# Designing an antibody Fv against nitrogen regulation protein NR(I)

Target, nitrogen regulation protein NR(I) from Planctomycetia: MNTPAVRKINVVVVDDDPAMKRLLEQMLLTNFGDSLNLWAFTDPHEAQQWMDQICCDLLISDIEMPEIDGMGMLIFAKRRNAWTQVIFLTGHSSWDRVTEAIENGASDFLLKPLDKSELIKLINQELERFVRWQTALRGKRAAAT

Starting Fv, numbered sequentially along each chain (H: heavy, L: light, target residues unprefixed): VH: QVQLQESGPGLVKPSETLSLTCTVSGFSLSRSLLHWVRQAPGKGLEWLGVILTPNTKIYNTPFTSRLTISVDTSKNQFSLKLSSVTAADTAVYYCARDKSGSGWHWGQGTLVTVSS VL: EIVLTQSPDFQSVTPKEKVTITCRASQSVGNNLHWYQQKPDQSPKLLIKHATTLLSGIPSRFSGSGSGTDFTLTINSLEAEDAATYYCQQLPSLPITFGQGTKLEIK

This is the structural model for those sequences.
């Protein structure tokens, strides 16, 4: 049953570690598969090419990656859509990158090793934020007509 | 100017909860990392934890069961609660702002004594 | 956790002499080692960032050297105002850690 509510959130996942990418993909599909559209990549270049084609609402990215690191992904995502929320996966040795990411508008962080309950909590908050934003836009448009 | 000022009760009884507030000005809490550090009298500096966002906090391992760090952006306040305190928790407590590529901005510190 | 071990714990020094304080990390921190000065009843003051970079306003008698696991803070001609406790700090690895401190006194 499709309601006339908001569109599904578009989520992009990027992690150059294939095992981590699969873990994230499986957790997101298992817990949120009916609530989101998901694309997962190990290559940040491929992720960027896809983000040029679709509106990315939420980017979940490793903070350290070869060639295009997490800061590169953050800047890219914000240039396409200033409202794109960016959550970084980070290890314990990446603190300088975490500090820079916060200063440049990262939305939140997940620590490795990945905790399922923390992931679910953050994604629920991002879904609620997305729905509120989309509902407000739809409500304002409906009132104007 | 960036300013941080710790405040709290000064004296806390054993087994109770220590509560501190860091009031900040001159920077945005929403784009800042804020640390708590303590120093027992005559001892060295001990990192307690950091808040990245209202949802993401990282605590030093010995404190994970007792420490809560939070932020209230509407009040420009950054807070610490440490439960089940003992005399070993007597220290000067500092809040500090972590800024990428530069040194931390430290508050003045506030002494908390845990005593009957 | 990266443990930082300073040496010595305490040193009493004649004015105008050279002082050397060492900090050894249990794992490599690259150049991500910072030096603080703390005087009684004051918050720590950053002297040197990234092992070797002297902060603006810090006297040129202070210098830092080293990389990886072995670091040195040098005060080339000690002045009375340099009596303080000195700490090394590593950042970026969590948990953020400090050395145990080196207290300098003037003879």

Every structure here is a computed model, and every binding outcome is a prediction drawn from such models rather than a measurement.

## 1. H:S100R

In CDR-H3, H:S100 rests against target T99 and E100, and its backbone hydrogen-bonds to E103. What does arginine do beside these acidic residues?

Prediction: The change is predicted to be very harmful. The variant cannot be placed reliably on the target, so perhaps arginine's bulk outweighs its complementary charge.

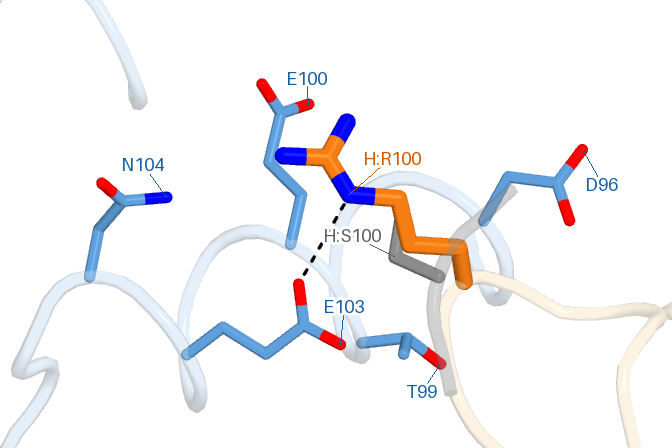
H:S100R near T99, E100 and E103, with the old side chain gray, the new one orange and target residues blue. Throughout, dashed lines are the polar contacts of just the one model drawn; the discussion ignores those that don't recur across predictions.

## 2. L:L91D

L:L91, in CDR-L3, lies against target W95. How does aspartate compare?

Prediction: This swap is predicted to be harmless, but brings no gain and is not kept. Aspartate only grazes W95 and D96, which suggests that the leucine's packing is dispensable.

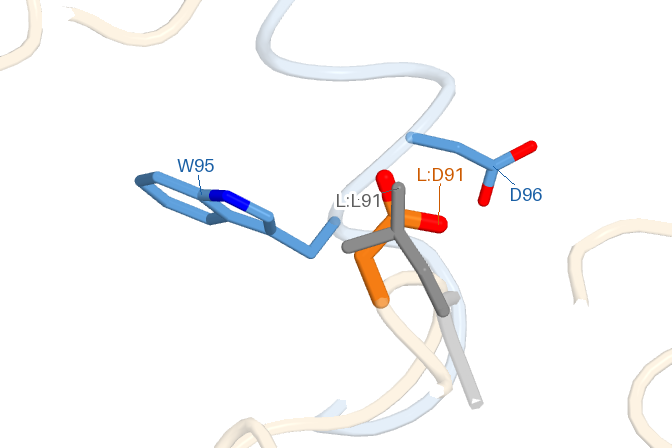
L:L91D beside target W95 and D96.

## 3. H:L52D

H:L52, in CDR-H2, nestles against target W95, V98 and F109. What follows from the same substitution here?

Prediction: Here aspartate is predicted to be severely harmful. No dependable binding arrangement emerges, probably because burying a charge among hydrophobic side chains is costly.

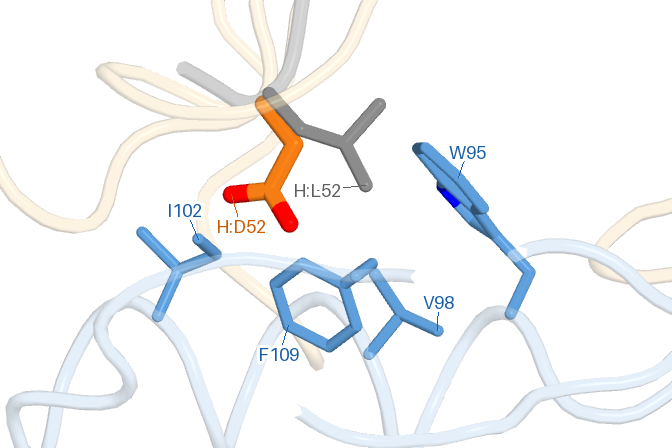
H:L52D laid onto the earlier design's pose, with target W95, V98, I102 and F109.

## 4. H:T53L

Next along the loop, H:T53 touches target D108 and hydrogen-bonds to it. What if it becomes leucine?

Prediction: Leucine is predicted to be harmless, and the working design stays as it is. The new residue makes no lasting target contact, so the threonine's bond appears to contribute little.

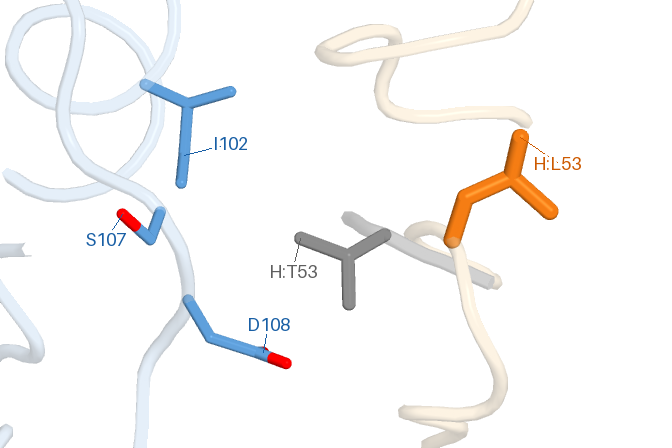
H:T53L with target I102, S107 and D108.

## 5. H:R31L

H:R31, in CDR-H1, leans on target G105. How does nonpolar leucine fare in its place?

Prediction: The model finds this very harmful and yields no trustworthy pose. Arginine's reach or charge may matter, though the G105 contact alone does not explain so large a loss.

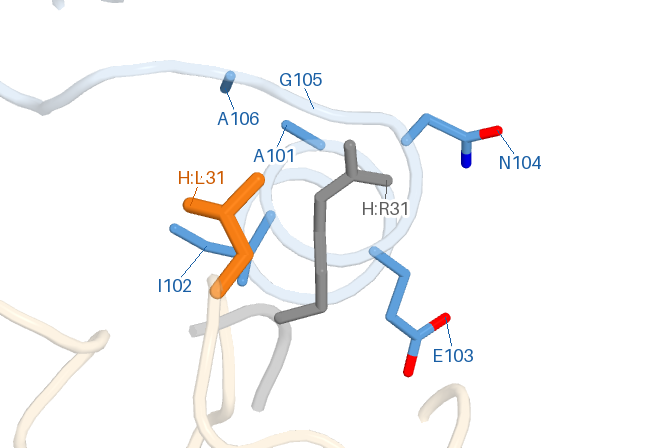
H:R31L laid onto the earlier design's pose, near target I102, G105 and A106.

## 6. L:L91S

The working design still has L:L91 against target W95. What does a small, polar serine do there?

Prediction: Serine is predicted to be helpful and enters the working design. It hydrogen-bonds to target D96. A hydroxyl can donate a bond to that carboxylate, as neither leucine nor charged aspartate can, which likely explains the gain.

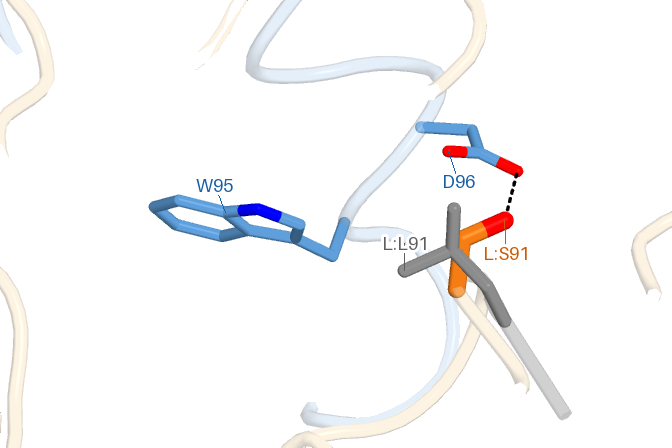
L:L91S beside target W95 and D96.

## 7. L:N32S

L:N32, in CDR-L1, only brushes target D96. What happens with serine at this position?

Prediction: This change is also predicted to be helpful and is carried forward. L:S32 hydrogen-bonds to D96, while H:S100 gains a side-chain bond to target E103. The shorter residue probably presents its donor to D96 at a better angle.

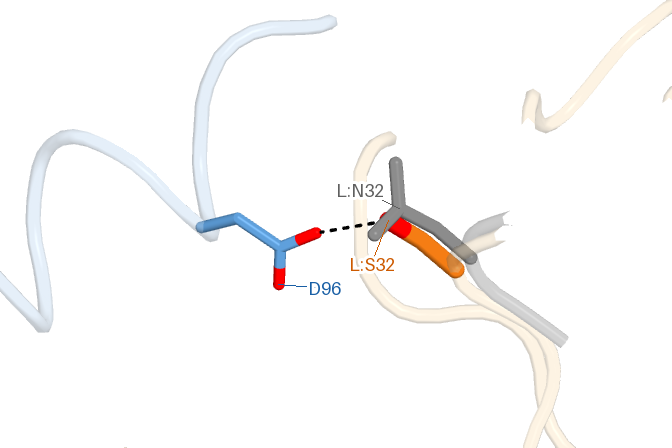
L:N32S beside target D96.

## 8. H:N55S

In the working design, the backbone of H:N55 in CDR-H2 hydrogen-bonds to target K121. How does serine compare here?

Prediction: The swap is predicted to be harmless and is not adopted. Serine bonds to target Q125 instead. Meanwhile H:R31 gains a hydrogen bond to target Q85 but nears the like-charged R129, so gains and losses may cancel.

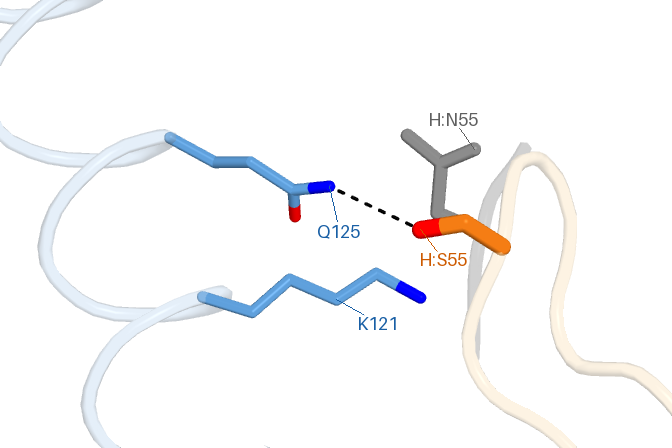
H:N55S with target K121 and Q125.

## 9. H:P54R

H:P54, in CDR-H2, has no persistent contact with the target. What comes of placing arginine there?

Prediction: Arginine is predicted to be strongly harmful, although it finds no steady partner either. H:R31 loses its contacts with target S107, H:L52 shifts from D108 to W95, and H:T53 engages D108. Proline's rigidity may hold the loop in a shape that positions its neighbours.

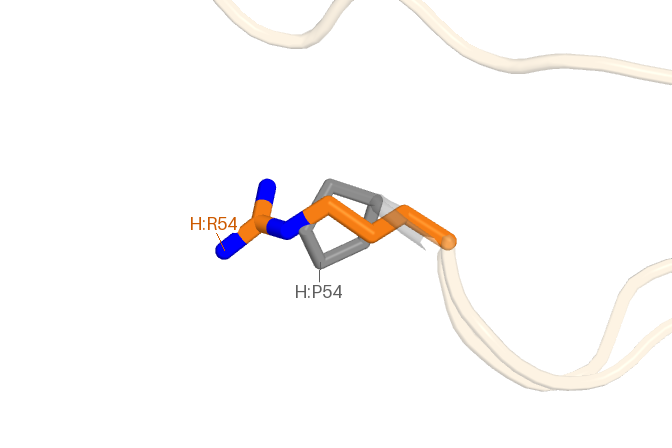
H:P54R, with no target residue near enough to draw.

## 10. H:P54R/H:K99R

H:P54 stands clear of the target, while H:K99 in CDR-H3 skims target E103. What if both become arginine?

Prediction: Together they are predicted to be very harmful. H:R54 remains unengaged, H:R99 just reaches T99 and E103, and H:R31 again lets go of S107. H:P54R, similarly damaging alone, is the likely cause.

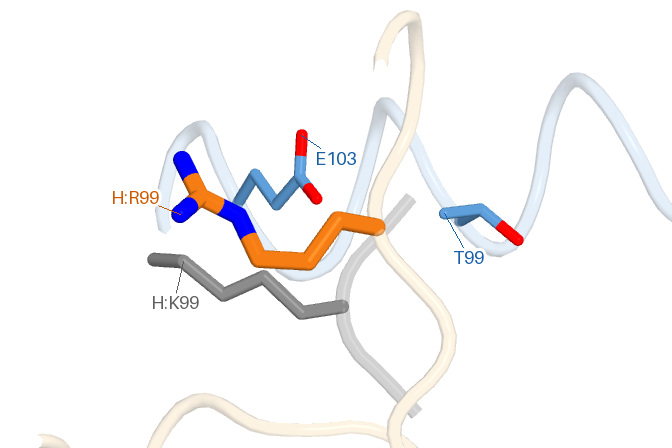
The H:K99R change of this pair, with target T99 and E103.

## 11. H:R31N

H:R31 now lies against target S107 and hydrogen-bonds to its backbone. How does asparagine, polar but shorter, fare?

Prediction: This variant is predicted to be severely harmful. Asparagine loses S107 and only grazes I102 and E103, while the CDR-H2 contacts rearrange. Taken with the leucine result, this suggests a need for arginine's length, charge or both.

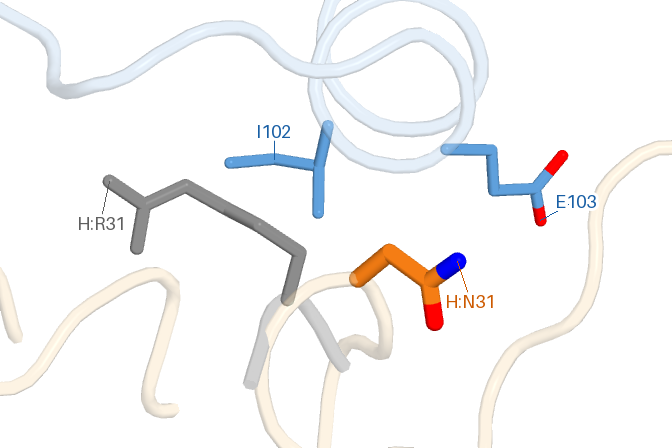
H:R31N near target I102 and E103, with the old binder laid onto the new pose.

## 12. H:K99R

H:K99 makes only glancing contact with target E103. What does arginine do here on its own?

Prediction: Alone, it is predicted to be harmless, and the working design keeps lysine. Arginine forms a salt bridge with E103, whose benefit may be offset by the cost of shedding water. This supports blaming H:P54R in variant 10.

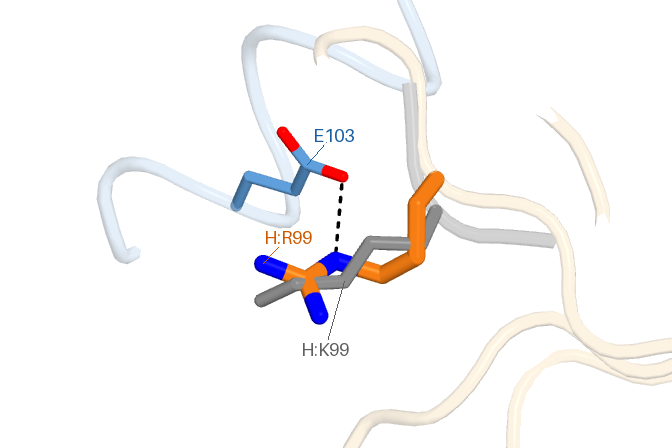
H:K99R beside target E103.

## 13. H:R31N/L:P92K

H:R31 holds target S107, and L:P92 in CDR-L3 bonds backbone to backbone with target S94 and W95. What results from asparagine at the first and lysine at the second?

Prediction: The combination is predicted to be very harmful. L:K92 keeps the W95 backbone bond, lies against D96 and forms a salt bridge with it, but H:N31 merely brushes I102. H:R31N probably accounts for the loss, leaving the lysine's own effect unclear.

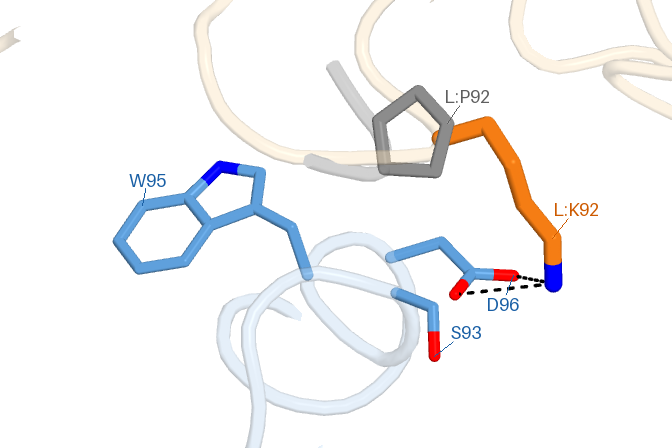
The L:P92K change of this pair, with target S93, W95 and D96.

## 14. L:S91T

L:S91 hydrogen-bonds to target D96. What difference does threonine's extra methyl group make?

Prediction: Threonine is predicted to be harmless but no better, so serine stays. The bond to D96 persists, consistent with the hydroxyl being the useful feature.

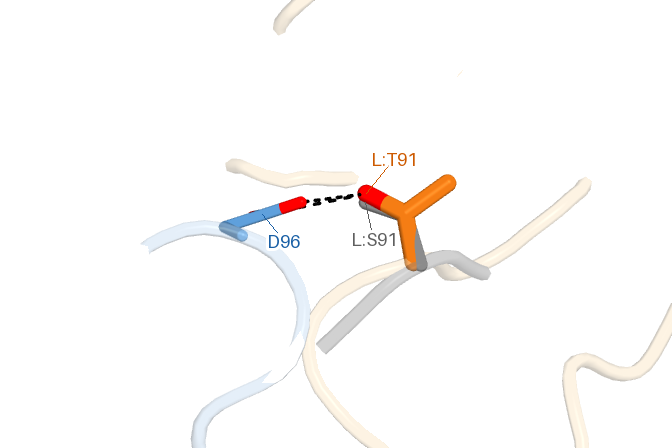
L:S91T beside target D96.

## 15. H:L33V

H:L33, in CDR-H1, sits against target W95 and T99. How does the smaller valine do?

Prediction: Valine is predicted to be harmful. It touches both residues and I102 too, but H:L52 trades I102 and D108 for W95 and V98, and H:T56 comes off F109. The shorter, branched side chain may make the surrounding interface settle less favorably.

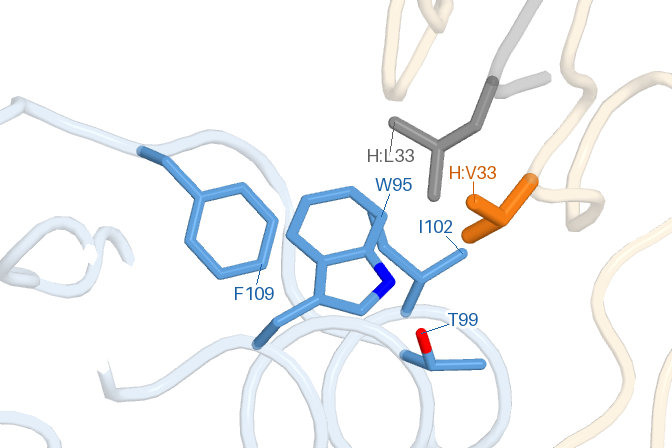
H:L33V with target W95, T99, I102 and F109.

## 16. H:S100D/L:I96V

H:S100 bonds to target E103 through backbone and side chain, and L:I96 in CDR-L3 presses on target W95. What do aspartate and valine, respectively, bring?

Prediction: The pair is predicted to be strongly harmful, and no reliable pose is found. Aspartate may be repelled by target E100 and E103, and valine may cover W95 less well, but neither change is tested alone.

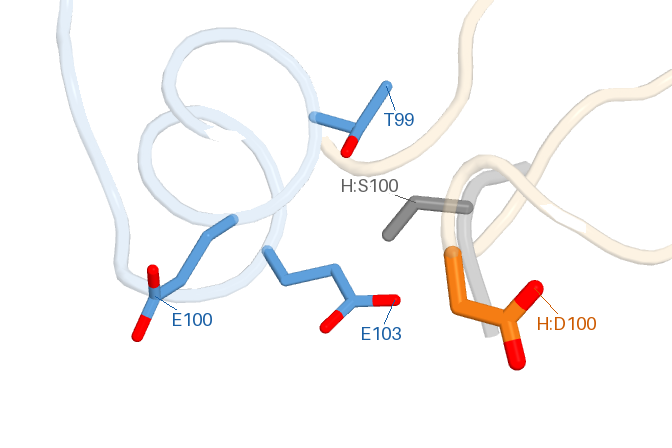
The H:S100D change of this pair, with target T99, E100 and E103.

## 17. H:S100A/L:P92K

H:S100 bonds to target E103, and the backbone of L:P92 pairs with target S94 and W95. What happens with alanine at the first and lysine at the second?

Prediction: These changes are predicted to be helpful together, and both are kept. H:A100 rests on T99 and retains the backbone bond to E103, which also gains a salt bridge from H:K99 and a backbone bond from H:G101. L:K92 keeps the W95 backbone bond, bonds to the backbone of target S93, and lies along D96 in a salt bridge. L:S91 now meets D96 backbone to backbone instead of through its hydroxyl. Better charge pairing and a snug CDR-H3 plausibly contribute, but neither change can be credited separately.

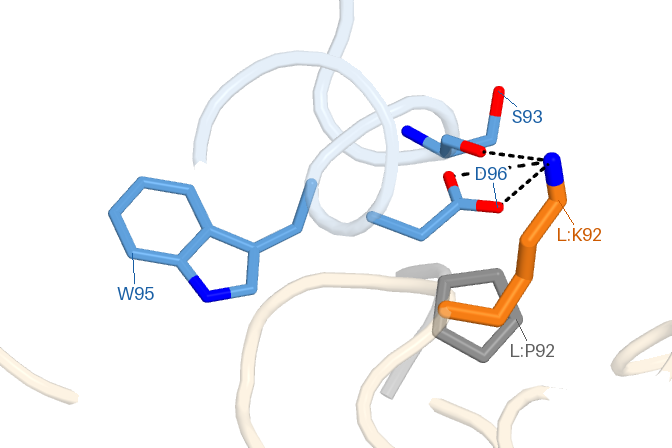
The L:P92K change of this variant, with target S93, W95 and D96.

## What the target wants from a binder

The best design carries H:S100A/L:N32S/L:L91S/L:P92K. It is predicted to be a far better binder than the start, and its interface is modelled with confidence.

Final sequence: VH: QVQLQESGPGLVKPSETLSLTCTVSGFSLSRSLLHWVRQAPGKGLEWLGVILTPNTKIYNTPFTSRLTISVDTSKNQFSLKLSSVTAADTAVYYCARDKAGSGWHWGQGTLVTVSS VL: EIVLTQSPDFQSVTPKEKVTITCRASQSVGNSLHWYQQKPDQSPKLLIKHATTLLSGIPSRFSGSGSGTDFTLTINSLEAEDAATYYCQQSKSLPITFGQGTKLEIK

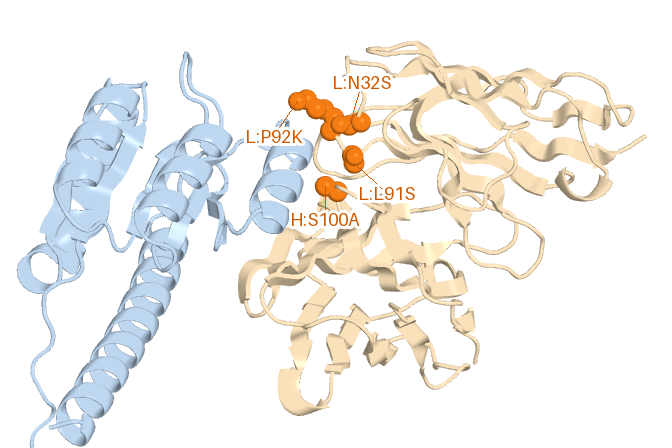
The final complex, target pale blue and binder pale orange, with side chains that differ from the start as orange spheres.

The predictions favor a hydrophobic centre. H:L33, H:V50, L:L94 and L:I96 surround target W95, while H:L52 and H:I58 cover the patch formed by I102, F109 and L111. Beside it, they favor a long arginine at H:31 reaching S107 and a proline at H:54, which probably shapes CDR-H2.

Around the target's acidic residues, they favor hydrogen-bond donors and well-placed positive charge. D96 suits small hydroxyl side chains at L:32 and L:91, and H:T56 bonds to D108. Lysine at L:92 is favored in combination with alanine at H:100, where a small residue seems to let CDR-H3 approach E103.

The changes predicted to be worth avoiding are aspartate at H:52, shorter side chains at H:31 or H:33, arginine at H:54 or H:100, and possibly an acid at H:100. A new salt bridge alone does not ensure better predicted binding.